The starting design is a helical minibinder of 89 residues, and it has no settled way of sitting on its target, a DUF6894 domain-containing protein from Methylobacterium. Every structure and outcome here is computed rather than measured, with changes in binding reflecting how a structure prediction model rates each variant's interface.

Target sequence: MPYFYFHLRTPSGLNQDEAGSEFASLEAAYLDAFDAIGTMTVDLMRQKANPWQYGFQITDAAGKTMLDLPFAEYLGRGRRSMLPPTSVDMQRIADELRGRRDAAAQALMRSHALQTALREQGAALQETLAETRRLLSEASRGLAAFRPMRTGSTA

Starting design: SRRELKREIKKIFKELIEAVRELKHKDDDDEDEVESEMKRALRRLKKVLKKAGSENGVEMVEKILSMPISQYGPQIHDLRLYILLFIAQ

Here is the predicted structure of the unmutated complex.
Amino acid sequence: MPYFYFHLRTPSGLNQDEAGSEFASLEAAYLDAFDAIGTMTVDLMRQKANPWQYGFQITDAAGKTMLDLPFAEYLGRGRRSMLPPTSVDMQRIADELRGRRDAAAQALMRSHALQTALREQGAALQETLAETRRLLSEASRGLAAFRPMRTGSTA
Amino acid sequence: SRRELKREIKKIFKELIEAVRELKHKDDDDEDEVESEMKRALRRLKKVLKKAGSENGVEMVEKILSMPISQYGPQIHDLRLYILLFIAQ
Repeated sequence: MPYFYFHLRTPSGLNQDEAGSEFASLEAAYLDAFDAIGTMTVDLMRQKANPWQYGFQITDAAGKTMLDLPFAEYLGRGRRSMLPPTSVDMQRIADELRGRRDAAAQALMRSHALQTALREQGAALQETLAETRRLLSEASRGLAAFRPMRTGSTA
Repeated sequence: SRRELKREIKKIFKELIEAVRELKHKDDDDEDEVESEMKRALRRLKKVLKKAGSENGVEMVEKILSMPISQYGPQIHDLRLYILLFIAQ
């Protein structure tokens, strides 16, 4: 399984993920990071930090950026809550992020599943067509061989 | 000090990640040894997180400890993301 590195952007710079994590796909890495943003946002607000200033930079082992996930994008109107939130505000924010995460995750999972199914169906269809063409070619060659002999040997 | 606690958390979590990687490479007979190492490291991490005032971190570790070993890997990766945030502050 490929390794993905979840570098954390902060107001003081990039906090590099030196260890990385194995995921089957970028989609799986994305879903894991998105799930973590909700909990992390709540902790940031409790510490009077601004989640707008945070984000994940997900890279492969070569350091190539695969995905950029700013926390603010999933908060909607994050700047409106610069003051420390109440416990009710924190629960409301967490519920909103969970809902947006679930919807995005479901859409991504459906798209990936459809692409995989289409690829598999296309490959199976091509195999069937190739075998059908092979059988028809064999039948045509067999028929041609009988036709010349049958024509000449009719008694 | 907070700086010392953050260094200890980084050290313990590095040990956890290495144990998760060992678990994927080991066959049946060695799983109990890796499981013991992981649980020991998780209990140490819980103690340090509690000293650092991270209630969320403590809850995440307690949740992992209540699960079968087969579920530790994915949960430890989620915990790692939280730890990265905690250390950055």

Each round makes substitutions in the parent sequence, meaning the best design so far, and is compared with it.

Round 1 tries Y82E+L84I+L85N, which is predicted to weaken binding. All three sit in the binder's fourth helix, where the substitutions trade an aromatic ring for an acid, move a side-chain branch closer to the backbone, and replace a leucine with a polar amide. Neither design docks convincingly, so no contact explains the loss.

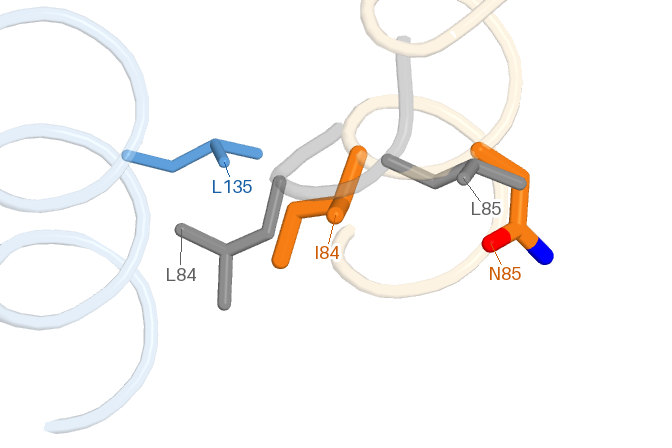
L84I and L85N near target L135, with the old binder laid onto the new pose; in close-ups, old side chains are gray, new ones orange and target residues blue. Throughout, dashed lines are the polar contacts of just the one model drawn; some don't hold up in repeat predictions, and the text doesn't count them.

In round 2, L85I is expected to hurt. Isoleucine is as large and nonpolar as leucine but is less comfortable in a helix. Shape may therefore matter here, although the pose remains too uncertain to tell.

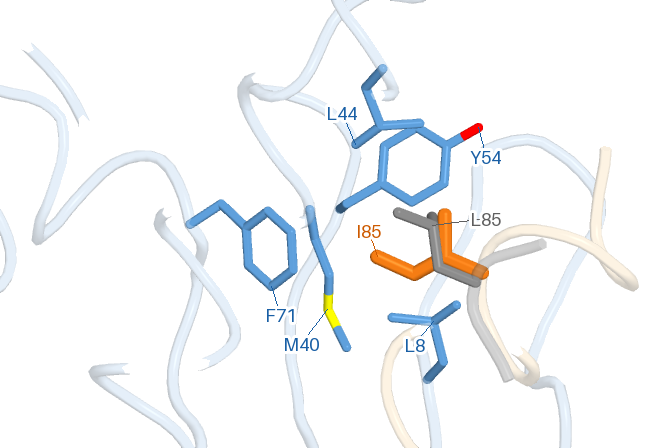
L85I with target L8, M40, L44, Y54 and F71.

With L85A in round 3, predicted binding is reduced. Alanine suits a helix well but offers little surface to bury. There is still no reliable pose, yet the two single substitutions suggest that this position prefers both the size and the shape of leucine.

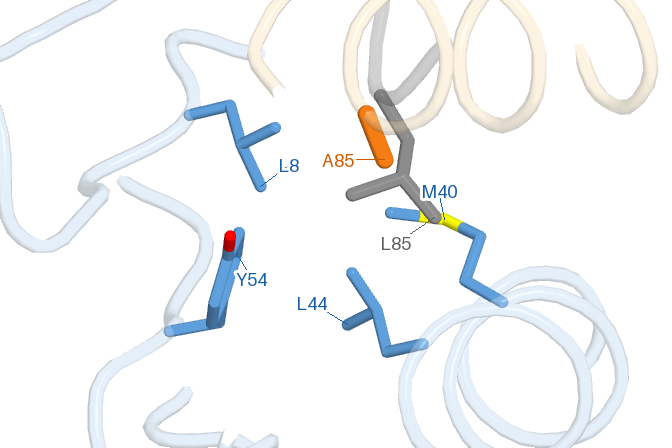
L85A with target L8, M40, L44 and Y54.

Round 4 combines D78P+L81M+L85A and is predicted to be damaging. Proline lacks the backbone NH that a helix uses for hydrogen bonding, so it may disturb the fourth helix. However, L85A is already unfavorable alone, and the unresolved interface cannot separate their effects.

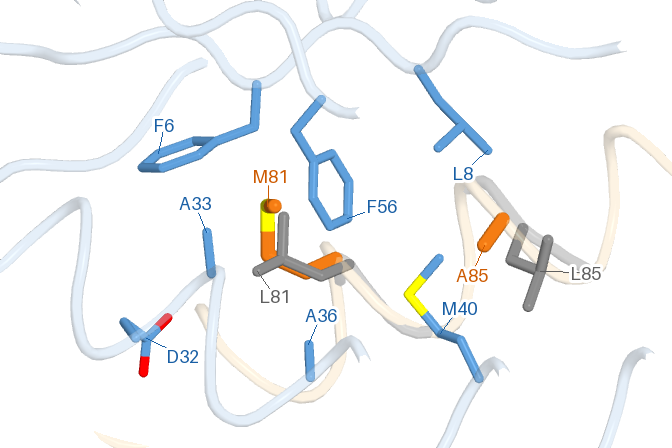
L81M and L85A with target residues including F6, L8, A36, M40 and F56.

R80L+A88R, in round 5, is expected to hurt. It removes a positive charge from the fourth helix and adds one about two turns later, in place of a small side chain. The binder again finds no dependable placement.

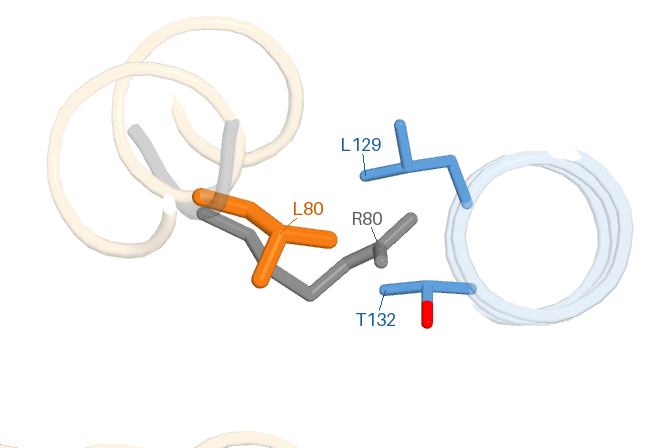
R80L near target L129 and T132, with the old binder laid onto the new pose.

Round 6 brings I17S+K24V+Q89E, and predicted binding is reduced. The first helix loses a nonpolar side chain and a positive charge, while the binder's last residue turns acidic. Without a trustworthy pose, the cause stays open.

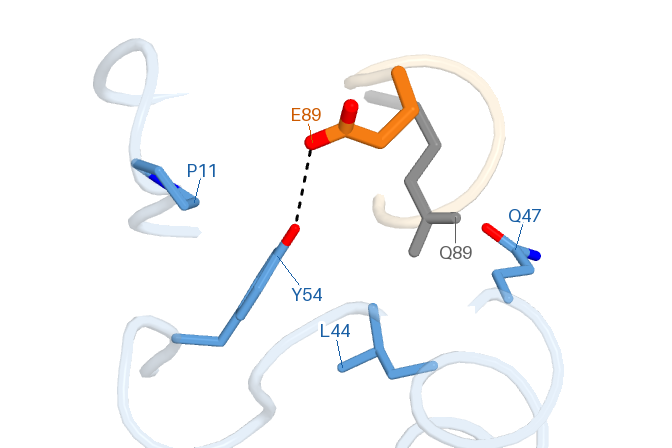
Q89E with target P11, L44, Q47 and Y54.

In round 7, N56I+L81M is predicted to weaken binding. A polar position in the third helix becomes hydrophobic, and a leucine in the fourth gives way to a more flexible chain. There are no reliable contacts to compare.

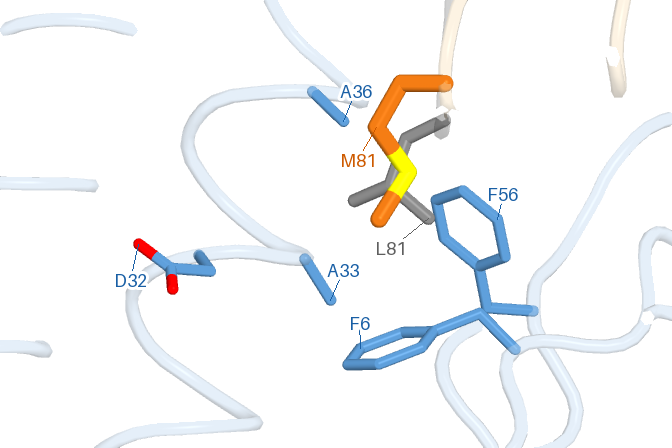
L81M with target F6, D32, A33, A36 and F56.

Round 8 tests N56L+L81E at the same positions and is predicted to be damaging. This time position 81 receives a negative charge, which would be costly to bury, but the docking is too uncertain to show whether that happens.

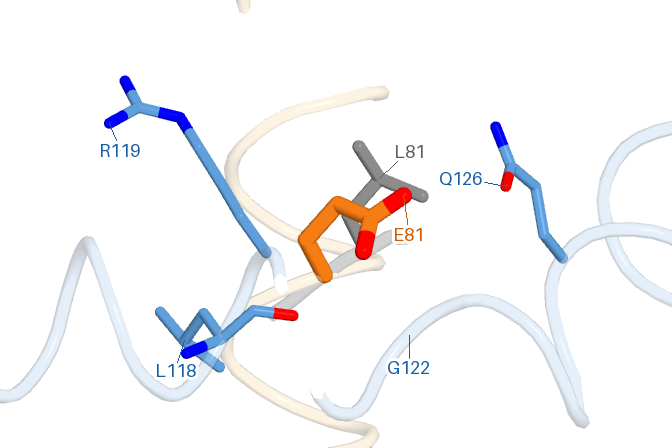
L81E near target L118, R119, G122 and Q126, with the old binder laid onto the new pose.

Y82I, the substitution in round 9, is expected to hurt. It exchanges an aromatic ring and its hydroxyl for a smaller, branched side chain in the fourth helix. The pose is still undefined, and the starting design remains the parent sequence.

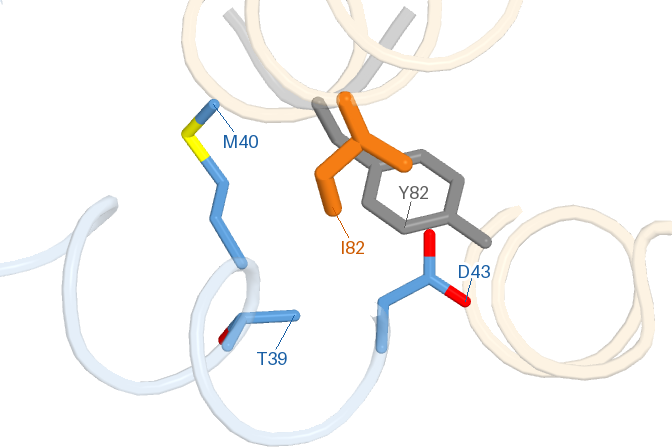
Y82I with target T39, M40 and D43.

Round 10 tries S54K+L84M, which is predicted to strengthen binding. The binder now adopts a confident pose. Its M84, in the fourth helix, rests against target L8 and D17 and makes a backbone hydrogen bond to target N15. Its K54, in a loop, only grazes target D43 and Q47. Methionine's unbranched chain may adapt better than leucine to this meeting of strand and loop, though this round alone cannot divide the credit. Both substitutions enter the parent sequence.

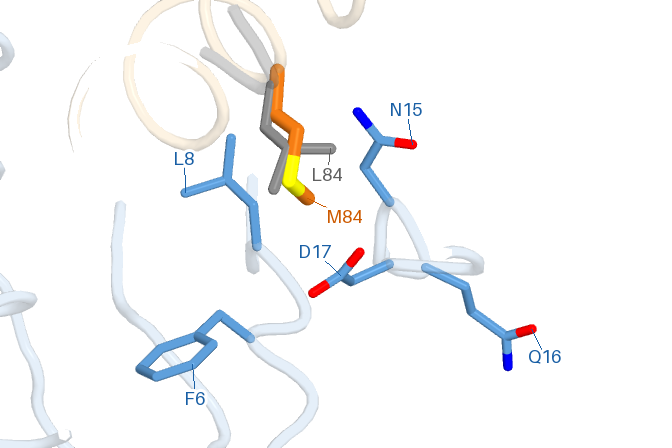
L84M with target F6, L8, N15, Q16 and D17.

For K24R+L81F+Q89R in round 11, predicted binding is reduced. In the parent sequence, binder K24 forms a salt bridge with target E22, binder L81 lies against the strand residues F6 and F56 of the target, and binder Q89 hydrogen-bonds to target Q47. All three replacements are bulkier, and the pose becomes unreliable. Crowding is a plausible cause, but it cannot be pinned on one site.

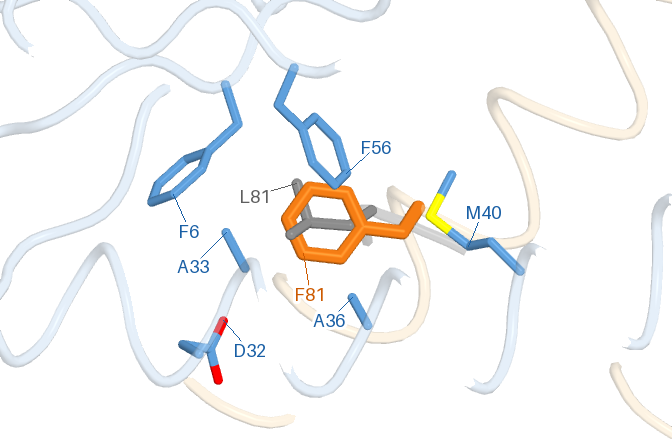
L81F with target F6, D32, A33, A36, M40 and F56.

Round 12, I17Q+R80Y+Y82S, is predicted to weaken binding. Binder R80 ties down a target loop, forming a salt bridge with D17, lying along A19 and G20, and hydrogen-bonding to S21 and the G20 backbone. Uncharged tyrosine merely brushes D17. Serine at binder position 82 gives up the packing on target T39 and D43 and the hydrogen bond to D43.

Binder Q17 does sit more closely on target A19 than isoleucine does. However, the pose shifts, so that binder N56 loses target T39 and D43 and binder M84 leaves target D17. The lost polar bonds probably outweigh the small gain in packing.

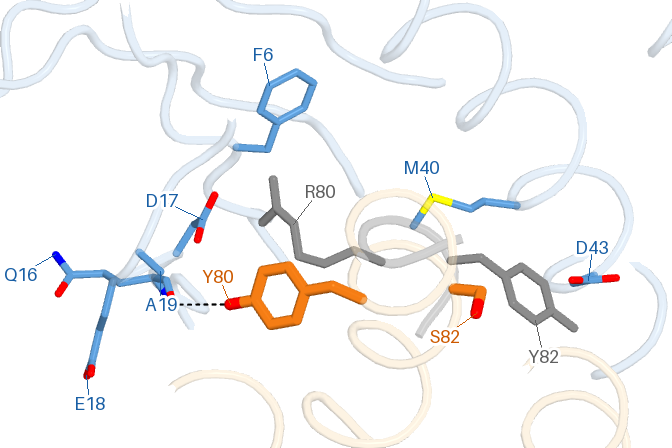
R80Y and Y82S with target residues including D17, A19, M40 and D43.

In round 13, R80K is predicted to strengthen binding greatly. Lysine keeps the salt bridge with target D17 and the hydrogen bonds to target S21 and the G20 backbone, but it packs against D17 instead of A19 and G20. Elsewhere, binder K24 gains a hydrogen bond to target Y3, and binder M84 settles against target N15.

Binder N56 loses its contacts with target T39 and D43, and binder Y82 leaves T39, so these appear dispensable. The likely lesson is that the acidic loop favors a positive charge, and that lysine's compact tip allows a better fit than arginine's broad one. R80K is carried forward.

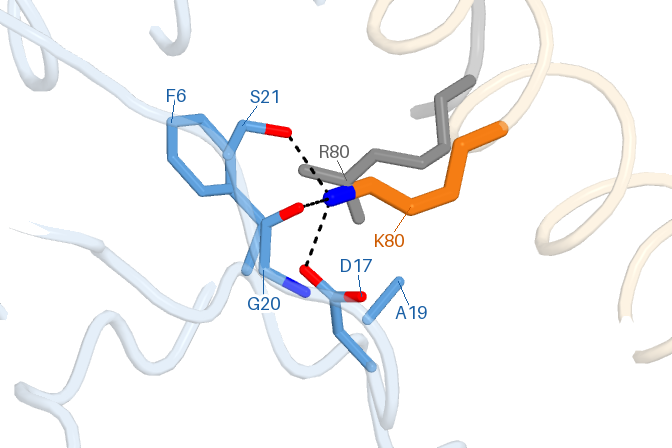
R80K with target F6, D17, A19, G20 and S21.

Round 14 tries S36E+L81K, which is expected to hurt badly. Binder position 36, in the second helix, has no lasting contact with the target before or after. At position 81, lysine keeps touching target F56, adds target A36 and forms a salt bridge with target D32, but loses target F6. A new salt bridge need not be a gain: here it may fail to repay the cost of putting a charge beside aromatic rings. An indirect effect of S36E is also possible.

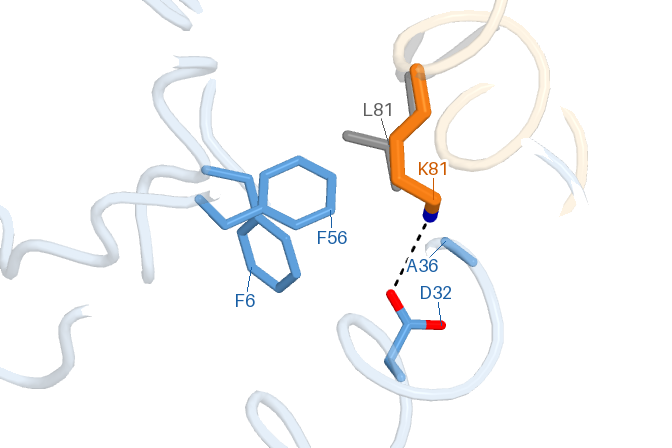
L81K with target F6, D32, A36 and F56.

With K24N+H77Y+K80R in round 15, predicted binding is sharply reduced. Binder H77, in the fourth helix, nestles against target F6, S21 and F23 while hydrogen-bonding to S21 and D32. The larger tyrosine retains only the packing on S21. Binder N24 turns the salt bridge with target E22 into a hydrogen bond and loses target Y3. Binder R80 still pairs with target D17 and bonds to S21, but misses the hydrogen bond to the G20 backbone.

Binder M84 also lets go of target N15, and binder I17 of target A19. Added packing on target T39 and A36 does not compensate, which suggests that the hold on the loop matters more.

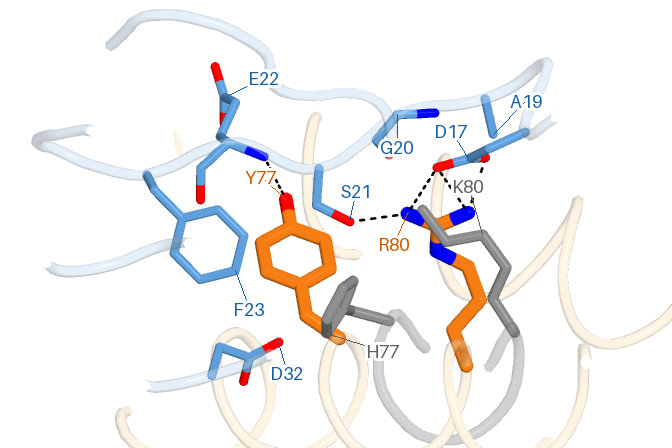
K80R and H77Y with target D17, G20, S21, F23, D32 and their neighbors.

H77F+K80N+M84S, in round 16, is predicted to be severely damaging. Phenylalanine cannot make histidine's hydrogen bonds, asparagine cannot form lysine's salt bridge with target D17, and serine offers little of methionine's surface to target N15 and D17. The binder no longer docks with confidence, perhaps because three successive turns of its helix lose their grip together.

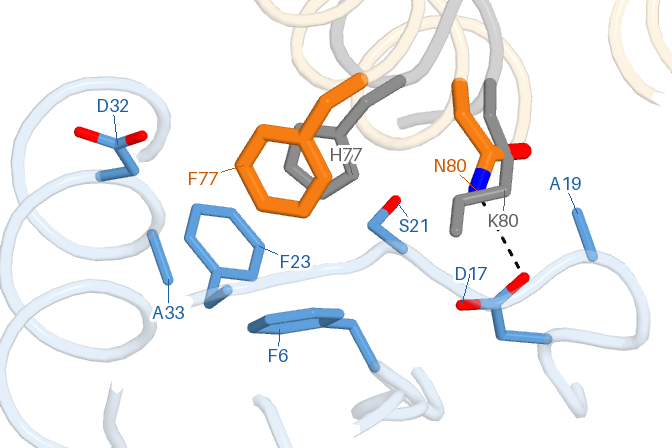
H77F and K80N with target residues including F6, D17, S21, F23 and D32.

Round 17 tests K80R+M84L and is predicted to weaken binding greatly. The contacts with target N15, D17, G20 and S21 give way to an uncertain pose. This variant is simply the starting design plus S54K, and it differs from the well-placed round 10 design only at position 84. S54K alone is therefore not enough, and the comparison points to M84 as important for settling the pose.

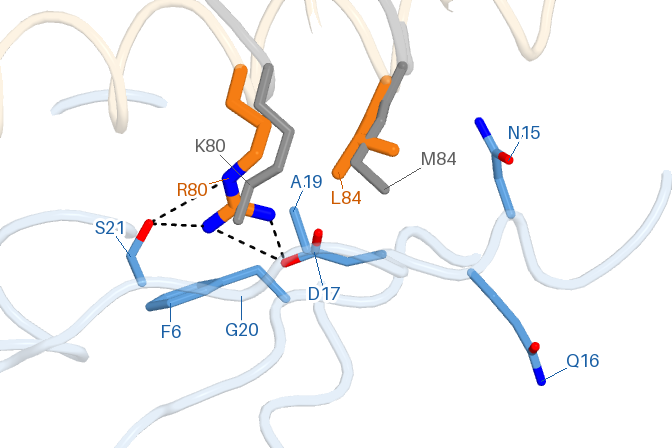
K80R and M84L with target residues including N15, D17, G20 and S21.

Round 18 introduces Y82F+I87T+A88S, all in the fourth helix, and predicted binding is improved. Binder F82 grazes target D43 just as tyrosine does, so the hydroxyl seems unnecessary. Binder T87 lightly touches target N15, where isoleucine has no steady partner. Binder S88 trades alanine's packing on target T10 for glancing contacts with target L8, T10, S12, N15 and Y54, and binder L85 gains packing on target L8.

Small polar side chains may suit this largely polar edge and let the helix seat more closely, but the contact changes are subtle and no single substitution can claim the gain. All three are kept.

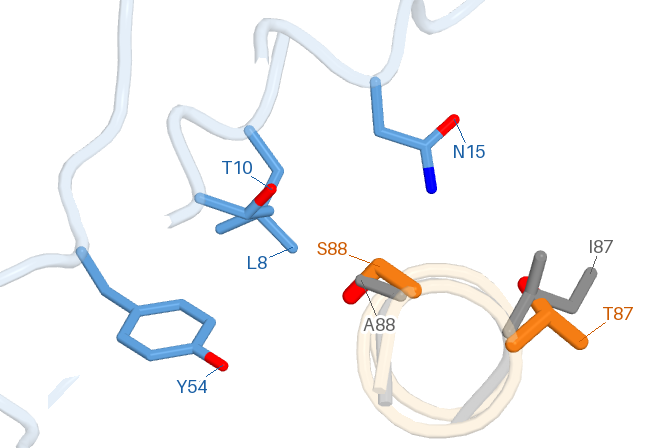
A88S and I87T with target L8, T10, N15 and Y54.

The best design overall is the round 18 variant, which carries S54K+R80K+Y82F+L84M+I87T+A88S. It has a confident modelled interface and is predicted to bind far better than the starting design.

Final design: SRRELKREIKKIFKELIEAVRELKHKDDDDEDEVESEMKRALRRLKKVLKKAGKENGVEMVEKILSMPISQYGPQIHDLKLFIMLFTSQ

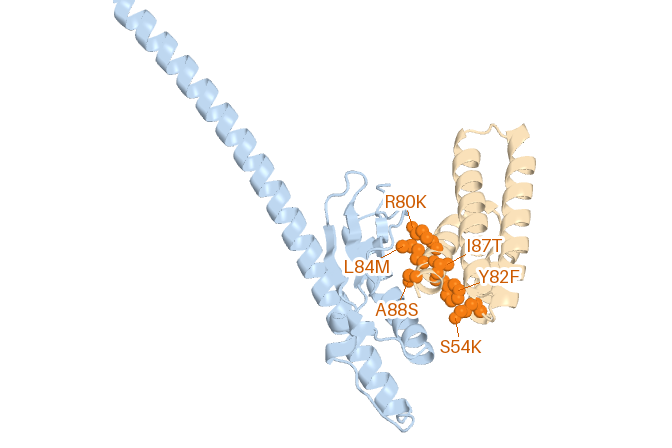
The whole final complex, with the target pale blue, the binder pale orange and the side chains that differ from the start as orange spheres.

For this target, the predictions favor a binder whose fourth helix carries the interface with both polar and nonpolar side chains. Histidine at 77 packs on target F6 and F23 while bonding to S21 and D32. Lysine at 80, preferred to arginine, holds the target loop at D17, G20 and S21. Methionine at 84 spans target L8, N15 and D17. Leucines cover the hydrophobic surface, with 81 on target F6 and F56, and 85 on target L8, M40, L44 and Y54.

Around that core, binder I17 rests on target A19, while binder R21, K24 and Q89 hydrogen-bond to the target's E18 backbone, Y3 and Q47, respectively. An aromatic ring at 82 and small polar residues at 87 and 88 are compatible with the best predicted binding. Binder D78 remains close to the like charge of target D32, a possible weakness that no round tests on its own.

The predictions disfavor isoleucine or alanine at 85, isoleucine at 82, and a return to leucine at 84. On evidence from combined substitutions only, they also argue against larger rings at 77, losing the positive charge at 80, and placing a charge or extra bulk at 81.